# Shaping a minibinder against a Bacillaceae SLAP domain protein

The starting design is a 91-residue minibinder modelled against a SLAP domain-containing protein from Bacillaceae. Nothing here rests on measurement: every structure and outcome is computed.

Target: MQKLQFEASWEQAIAIKDRELITDIFQNSKVGDGQSIRLEPIWEAMNYKGEILITVLIHNFTDTELTFQNQKLTYIEKESIIAEHIFTVPKLIIKPISSTPWTFIFPIESLIRKEICGNGQLEMETKHL

Starting design: MDKSIEVEESGFKLEVFLAPDKEEGGQNIAIYLFDKEPNIVVANIGEYPLKKVKSKKQLKKLMLKGLKEVIKENPKKKKELEELYEKLKKV

The predicted pose of the binder on its target:
């Protein structure tokens, strides 16, 4: 059974309404047939410095830990690549059969487009076919 | 552009973003609270239509109000968040 898990420092600071929002997203999530990993959107925004914030619920549907080391992530809206960046996040470990929220911040130099319209998706580069 | 406030204190950061209004089009001002270690968002303390936030002074009031609500909900981090609140007051 899939578990919703917050990283320990989140547990100390997350606001009640945001925990309820993320819990609702988790409970309404559908397990895709054949999917191993899914990055389900929670928030997307751009700061005044031009950095793009993408907060997702990371679903690990596999029996192995999911980690992010030299992992390329691409933010896409309507088939248009908005930003692309390689992330290494040693503290982010997603347990087997677990979902965890996380924030990825795309620096200015990773932007391909300067505006976001929303309803995009964050995709992981796969190394194998 | 001149509606940007960023403040960091005691392991937390408040920062203003522009978020798309997914239903109506246009943009909202979104105010996010970060836990700086590990630098992730832990609260969305308010979203407001960009056109309804007329000044930095008004924005600061909205940020103070939202942060006050988070403080009430987080007794374990109350001191750190109150220090952030006091720093925001000085902006």

The binder presents its strands to the target. Strand 2 runs along target A45 to Y48, with a backbone hydrogen bond from binder L18 to target M46. On strand 3, Y32 and F34 rest on target L53. Strand 4 bonds to target T103 and reaches across to target W10, A13, K17 and D18. This is our first working design, the best so far, on which mutants are built.

## 1. A19->E and I40->T

In this binder, A19->E with I40->T greatly reduces predicted binding. E19 settles against target A45, and T40 hydrogen-bonds to the backbone of target T103. Meanwhile binder Y32, V41 and N44 all lose their packing on target W43. That loss may be the cost, but we cannot assign it to either mutation.

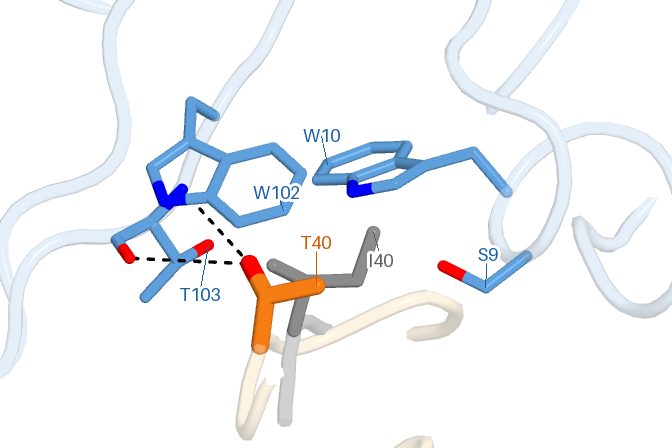
I40->T, with the old side chain gray, the new one orange, and target S9, W10, W102 and T103 blue. Here and below, any dashes link polar atoms that lie close in one sampled model; a bond that most other predictions lack is treated as absent in the text.

## 2. P38->D

When P38->D is applied, contact with the target should weaken. The loop proline packs on target W102. Aspartate gives that up for a salt bridge to target K91, but also sits near the like charge of target E7. Repulsion and lost packing probably outweigh the bridge in this setting.

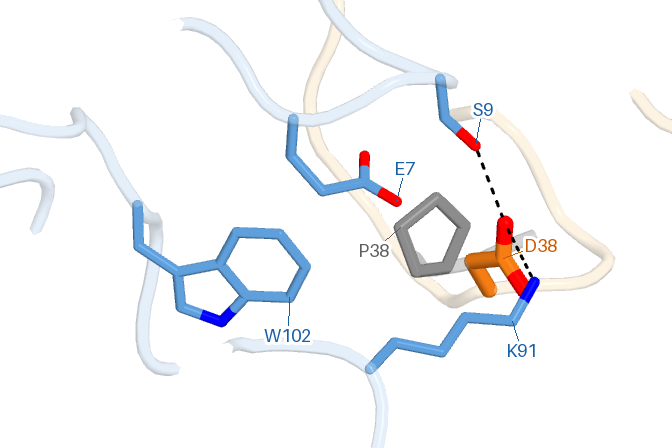
P38->D beside target E7, S9, K91 and W102.

## 3. V41->A and K77->R

Against the working design, V41->A with K77->R is predicted to give a poorer binder. R77 adds a hydrogen bond to target Q12. On strand 4, however, valine reaches target W43, L53 and T103, while alanine keeps only T103. Lost hydrophobic packing is the likelier culprit.

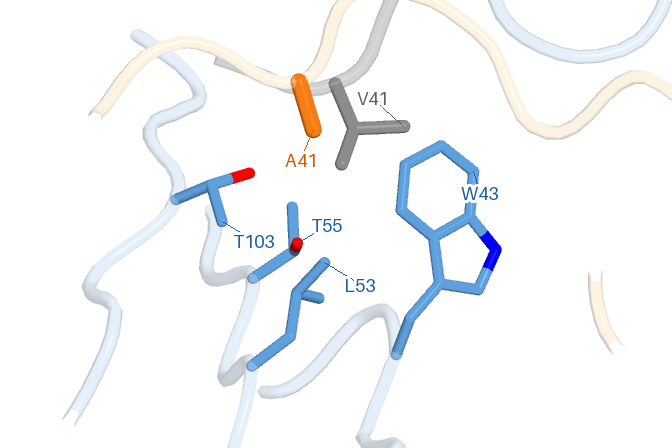
V41->A with target W43, L53, T55 and T103.

## 4. N44->H

Here N44->H reduces predicted binding. Histidine preserves this strand 4 position's backbone bonds to target K17 and D18 and adds another bond to K17. But binder Y32, P38 and V41 lose contact with target A45, W102 and W43, respectively, suggesting that the ring unsettles its neighbours.

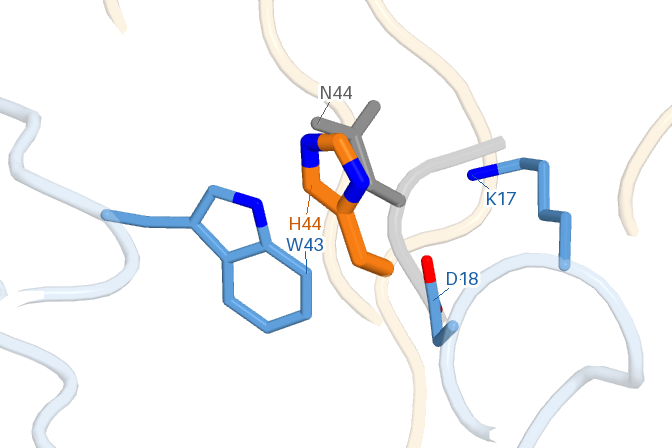
N44->H near target K17, D18 and W43.

## 5. I29->M

With I29->M, modelled binding should stay about the same. Both side chains only graze target Y48 from strand 3, so the swap has little to act on. The working design keeps isoleucine.

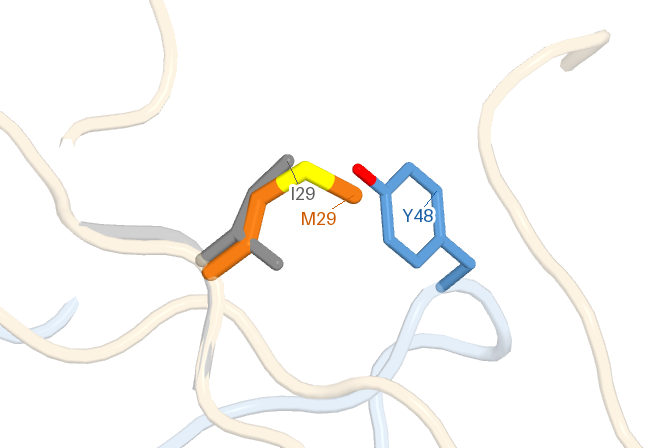
I29->M and target Y48.

## 6. A43->M

A43->M is predicted to leave a far poorer binder. Alanine on strand 4 just brushes target A15 and D18, whereas methionine presses on target A13 and A15. Binder Y32, P38 and V41 each lose packing, as though the long side chain props the surfaces apart.

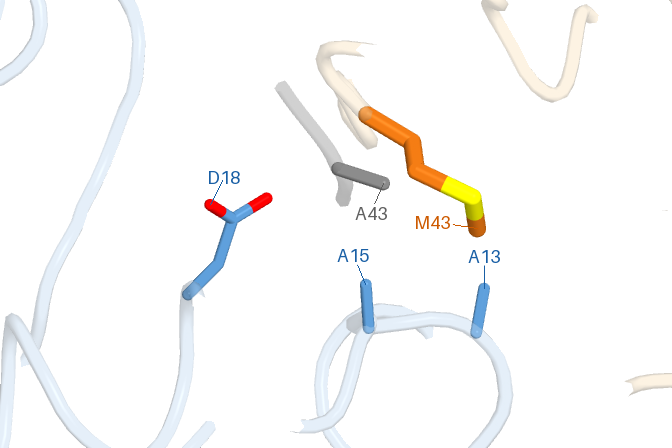
A43->M facing target A13, A15 and D18.

## 7. E15->S and V16->I

In this binder, E15->S with V16->I lowers computed binding. Serine gives up the glutamate's hydrogen bond to target N47 and salt bridge to target K49. Isoleucine loses the valine's packing on target Y48, and binder L18 slips off that ring too. Either mutation could be loosening strand 2.

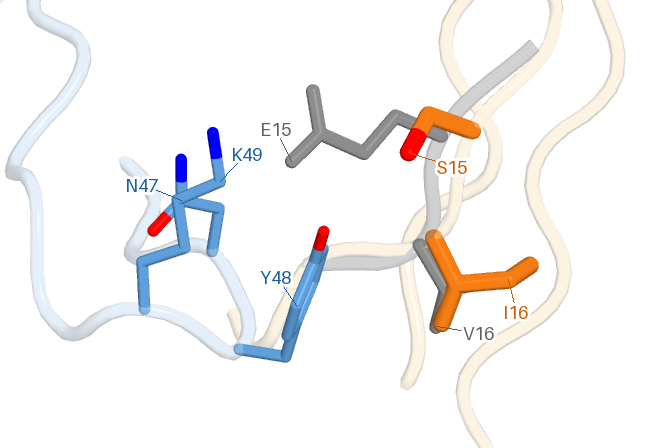
E15->S and V16->I alongside target N47, Y48 and K49.

## 8. F17->I and E73->L

When F17->I and E73->L are applied, binding is expected to weaken sharply. F17 normally covers target A45, M46, N47 and L53, while E73, in the first helix, bonds to the backbone of target I16. Leucine's side chain cannot make that bond. The mutant has no reliable placement on the target, so we cannot read new contacts or apportion blame.

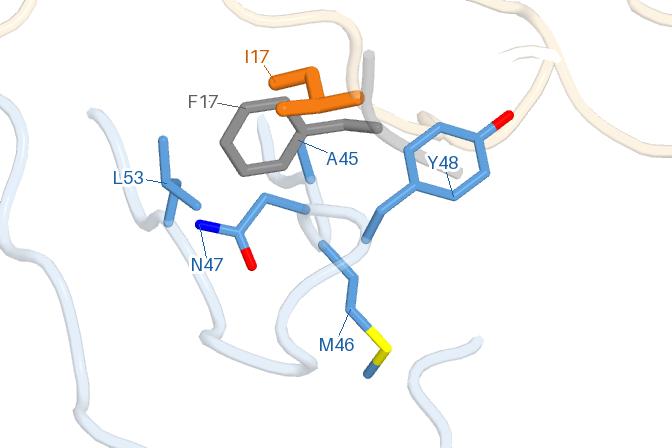
F17->I with target A45, M46, N47, Y48 and L53.

## 9. N44->I

Against the working design, N44->I is predicted to make a poorer binder. The backbone bonds to target K17 and D18 survive, as does packing on target W43, though binder Y32 loses W43. The contacts explain little; a branched, nonpolar group may sit badly beside those charged residues.

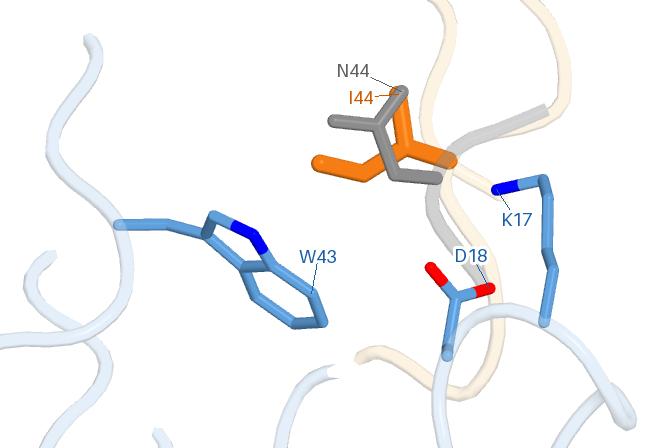
N44->I beside target K17, D18 and W43.

## 10. I40->H and N44->Y

Together, I40->H and N44->Y greatly reduce predicted binding. H40 trades target T103 for target W10, and Y44 adds packing on target D18. As with histidine at 44, binder Y32 leaves target A45 and binder V41 leaves target W43. Crowding is plausible, from either ring or both.

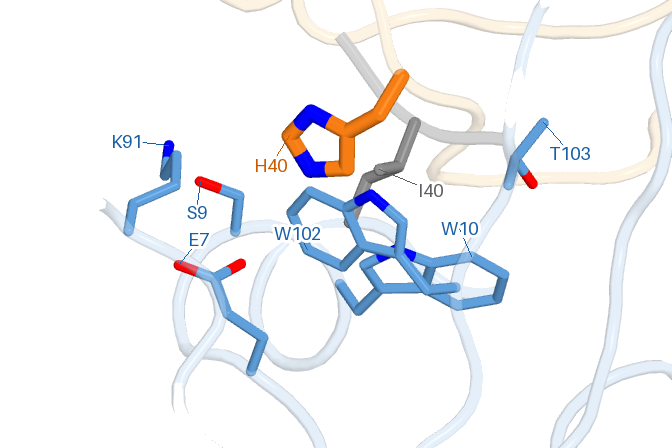
I40->H among target E7, S9, W10, K91, W102 and T103.

## 11. F17->N and N44->D

With F17->N and N44->D, the modelled association should persist much as before. N17 keeps target M46 and N47 but loses A45 and L53. D44 stays on target W43 without the backbone bonds to target K17 and D18. The contacts do not explain this tolerance, though aspartate does preserve asparagine's size. Neither mutation is kept.

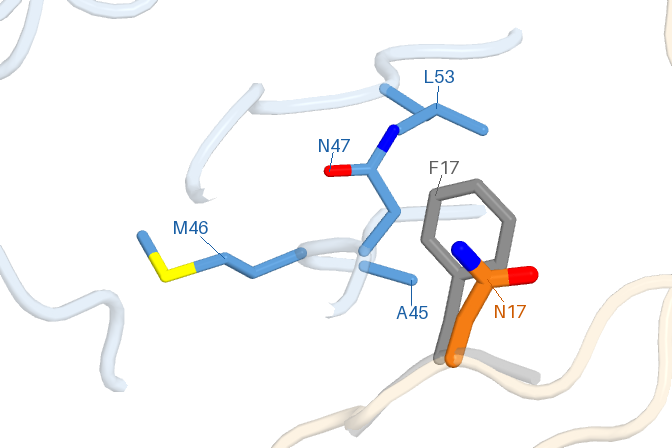
F17->N over target A45, M46, N47 and L53.

## 12. F17->W and E37->L

F17->W with E37->L is predicted to yield a better binder. Tryptophan retains the phenylalanine's contacts and extends to target E51, I52 and I105. L37, in a loop, gives up the salt bridge to target K91 and finds no steady partner, while binder E6 and E15 lose their bridges to target K49. The broader ring probably drives the gain, although it is not tested alone. Both mutations enter the working design.

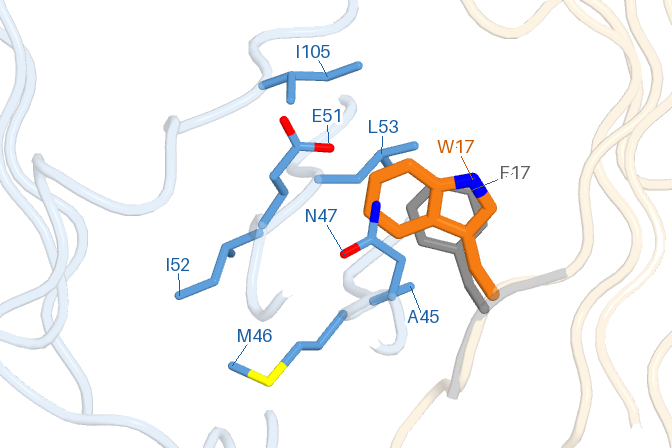
F17->W against target A45, M46, N47, E51, I52, L53 and I105.

## 13. A43->S

In this binder, A43->S boosts predicted binding. Where alanine makes only glancing contact, serine hydrogen-bonds to the backbone of target A15. Nearby, binder V42 gains packing on target S9, and binder N74 shifts its bond from the backbone of target Q12 to that of I14. A hydroxyl seems small enough to satisfy this loop without displacing it. S43 is carried forward.

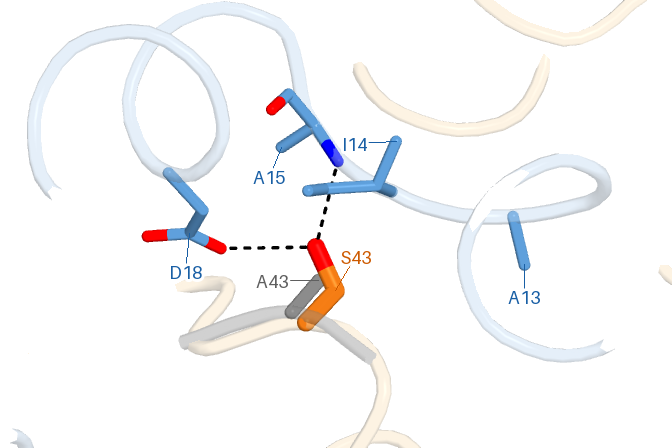
A43->S next to target A13, I14, A15 and D18.

## 14. P38->D and I40->T

When P38->D and I40->T are applied, contact with the target should strengthen. D38 bridges to target K91, bonds to target S9 and keeps the proline's packing on target W102, with no close approach to target E7. T40 also stays on W102 and adds hydrogen bonds to target W10 and T103.

Each mutation appeared earlier in a poorer mutant. They may need each other, or the changed background may matter: with E37 gone, D38 no longer has an acidic neighbour competing for target K91. Both join the working design.

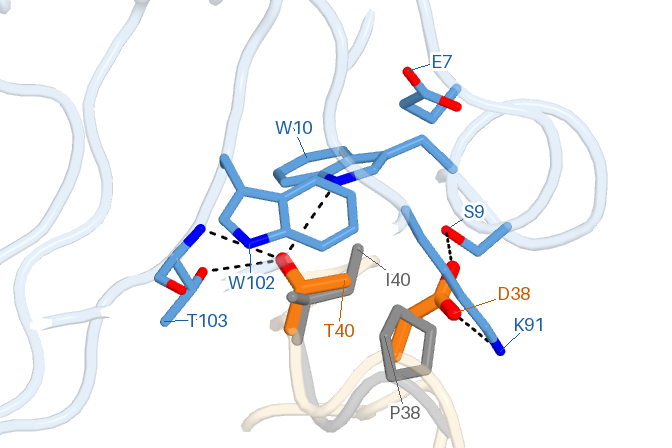
I40->T and P38->D among target E7, S9, W10, K91, W102 and T103.

## 15. L18->F and K22->R

Against the working design, L18->F with K22->R is predicted to leave binding essentially unchanged. F18 keeps the backbone bond to target M46 and adds packing on target N47 and Y48, while R22 preserves the salt bridge to target E44. The extra packing brings no evident net benefit, and neither is adopted.

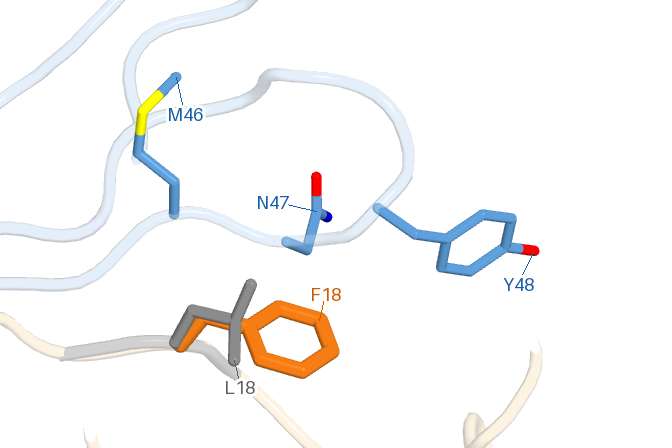
L18->F beside target M46, N47 and Y48.

## 16. F12->Y and D35->E

Here F12->Y with D35->E reduces predicted binding. Y12 still rests on target A13, and E35 on target S9. But binder D38 loses its packing on S9, T40 its bond to target W10, and F34 its contact with target L53. Either larger side chain may disturb this closely fitted region.

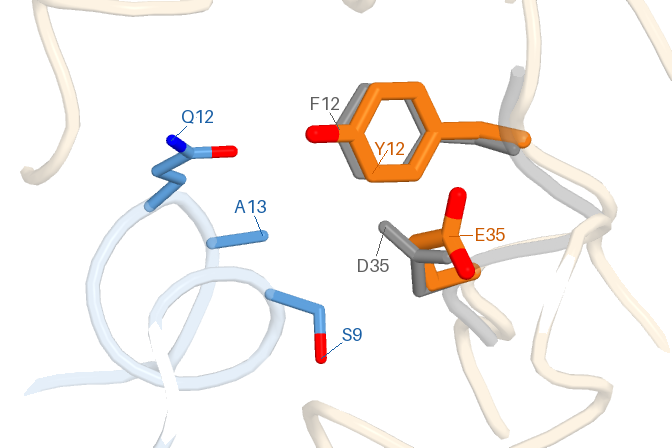
F12->Y and D35->E near target S9, Q12 and A13.

## 17. S43->V

With S43->V, modelled binding should weaken greatly. Serine by now bonds to the backbone of both target A13 and A15; valine cannot, and only skims them. Binder F12 also loses target A13, and binder D38 its bond to target S9. Taken with methionine, this suggests little room for nonpolar bulk.

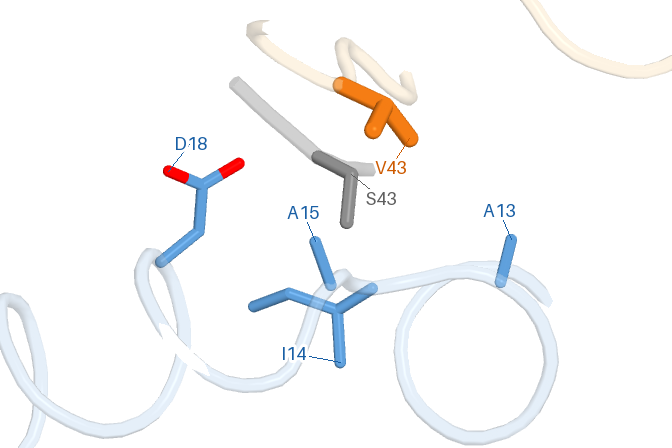
S43->V facing target A13, I14, A15 and D18.

## 18. L37->Y

L37->Y is predicted to leave about as good a binder as before. Leucine hardly reaches target K91, and tyrosine makes no lasting contact, so this loop position appears to contribute little directly. Leucine stays.

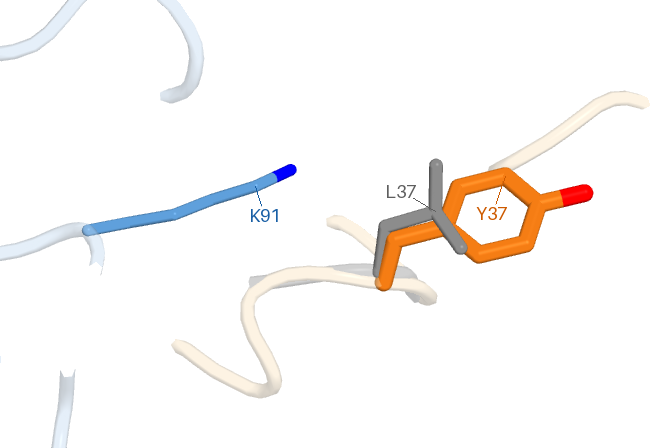
L37->Y and target K91.

## The final design

The best design is mutant 14, which carries F17->W, E37->L, P38->D, I40->T and A43->S. It is predicted to bind far better than the start, with a confidently modelled interface.

Final design: MDKSIEVEESGFKLEVWLAPDKEEGGQNIAIYLFDKLDNTVVSNIGEYPLKKVKSKKQLKKLMLKGLKEVIKENPKKKKELEELYEKLKKV

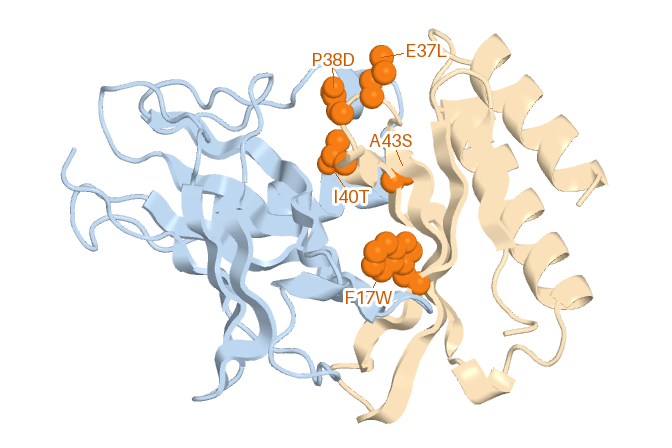
The final complex, with the target pale blue, the binder pale orange and side chains that differ from the start as orange spheres.

## What this target wants

The predictions favor a broad aromatic at binder position 17, with tryptophan spanning target A45 to N47, E51 to L53, and I105. Beside it, they favor keeping Y32, F34 and V41 on the hydrophobic surface around target W43 and L53. The backbone bond from binder position 18 to target M46 and the salt bridge from position 22 to target E44 also persist.

Around strand 4, they favor small polar side chains: serine at 43 for the backbone of target A13 and A15, and the original asparagine at 44. Aspartate at 38 and threonine at 40 engage target S9, W10, K91, W102 and T103, but are supported only as a pair in the later background. Position 29 tolerates methionine, and 37 does about equally well with leucine or tyrosine.

The predictions argue against nonpolar bulk at 43, rings or branching at 44 and, less certainly, trimming V41. An added salt bridge or hydrogen bond tends to be a poor bargain when the surrounding packing is lost with it.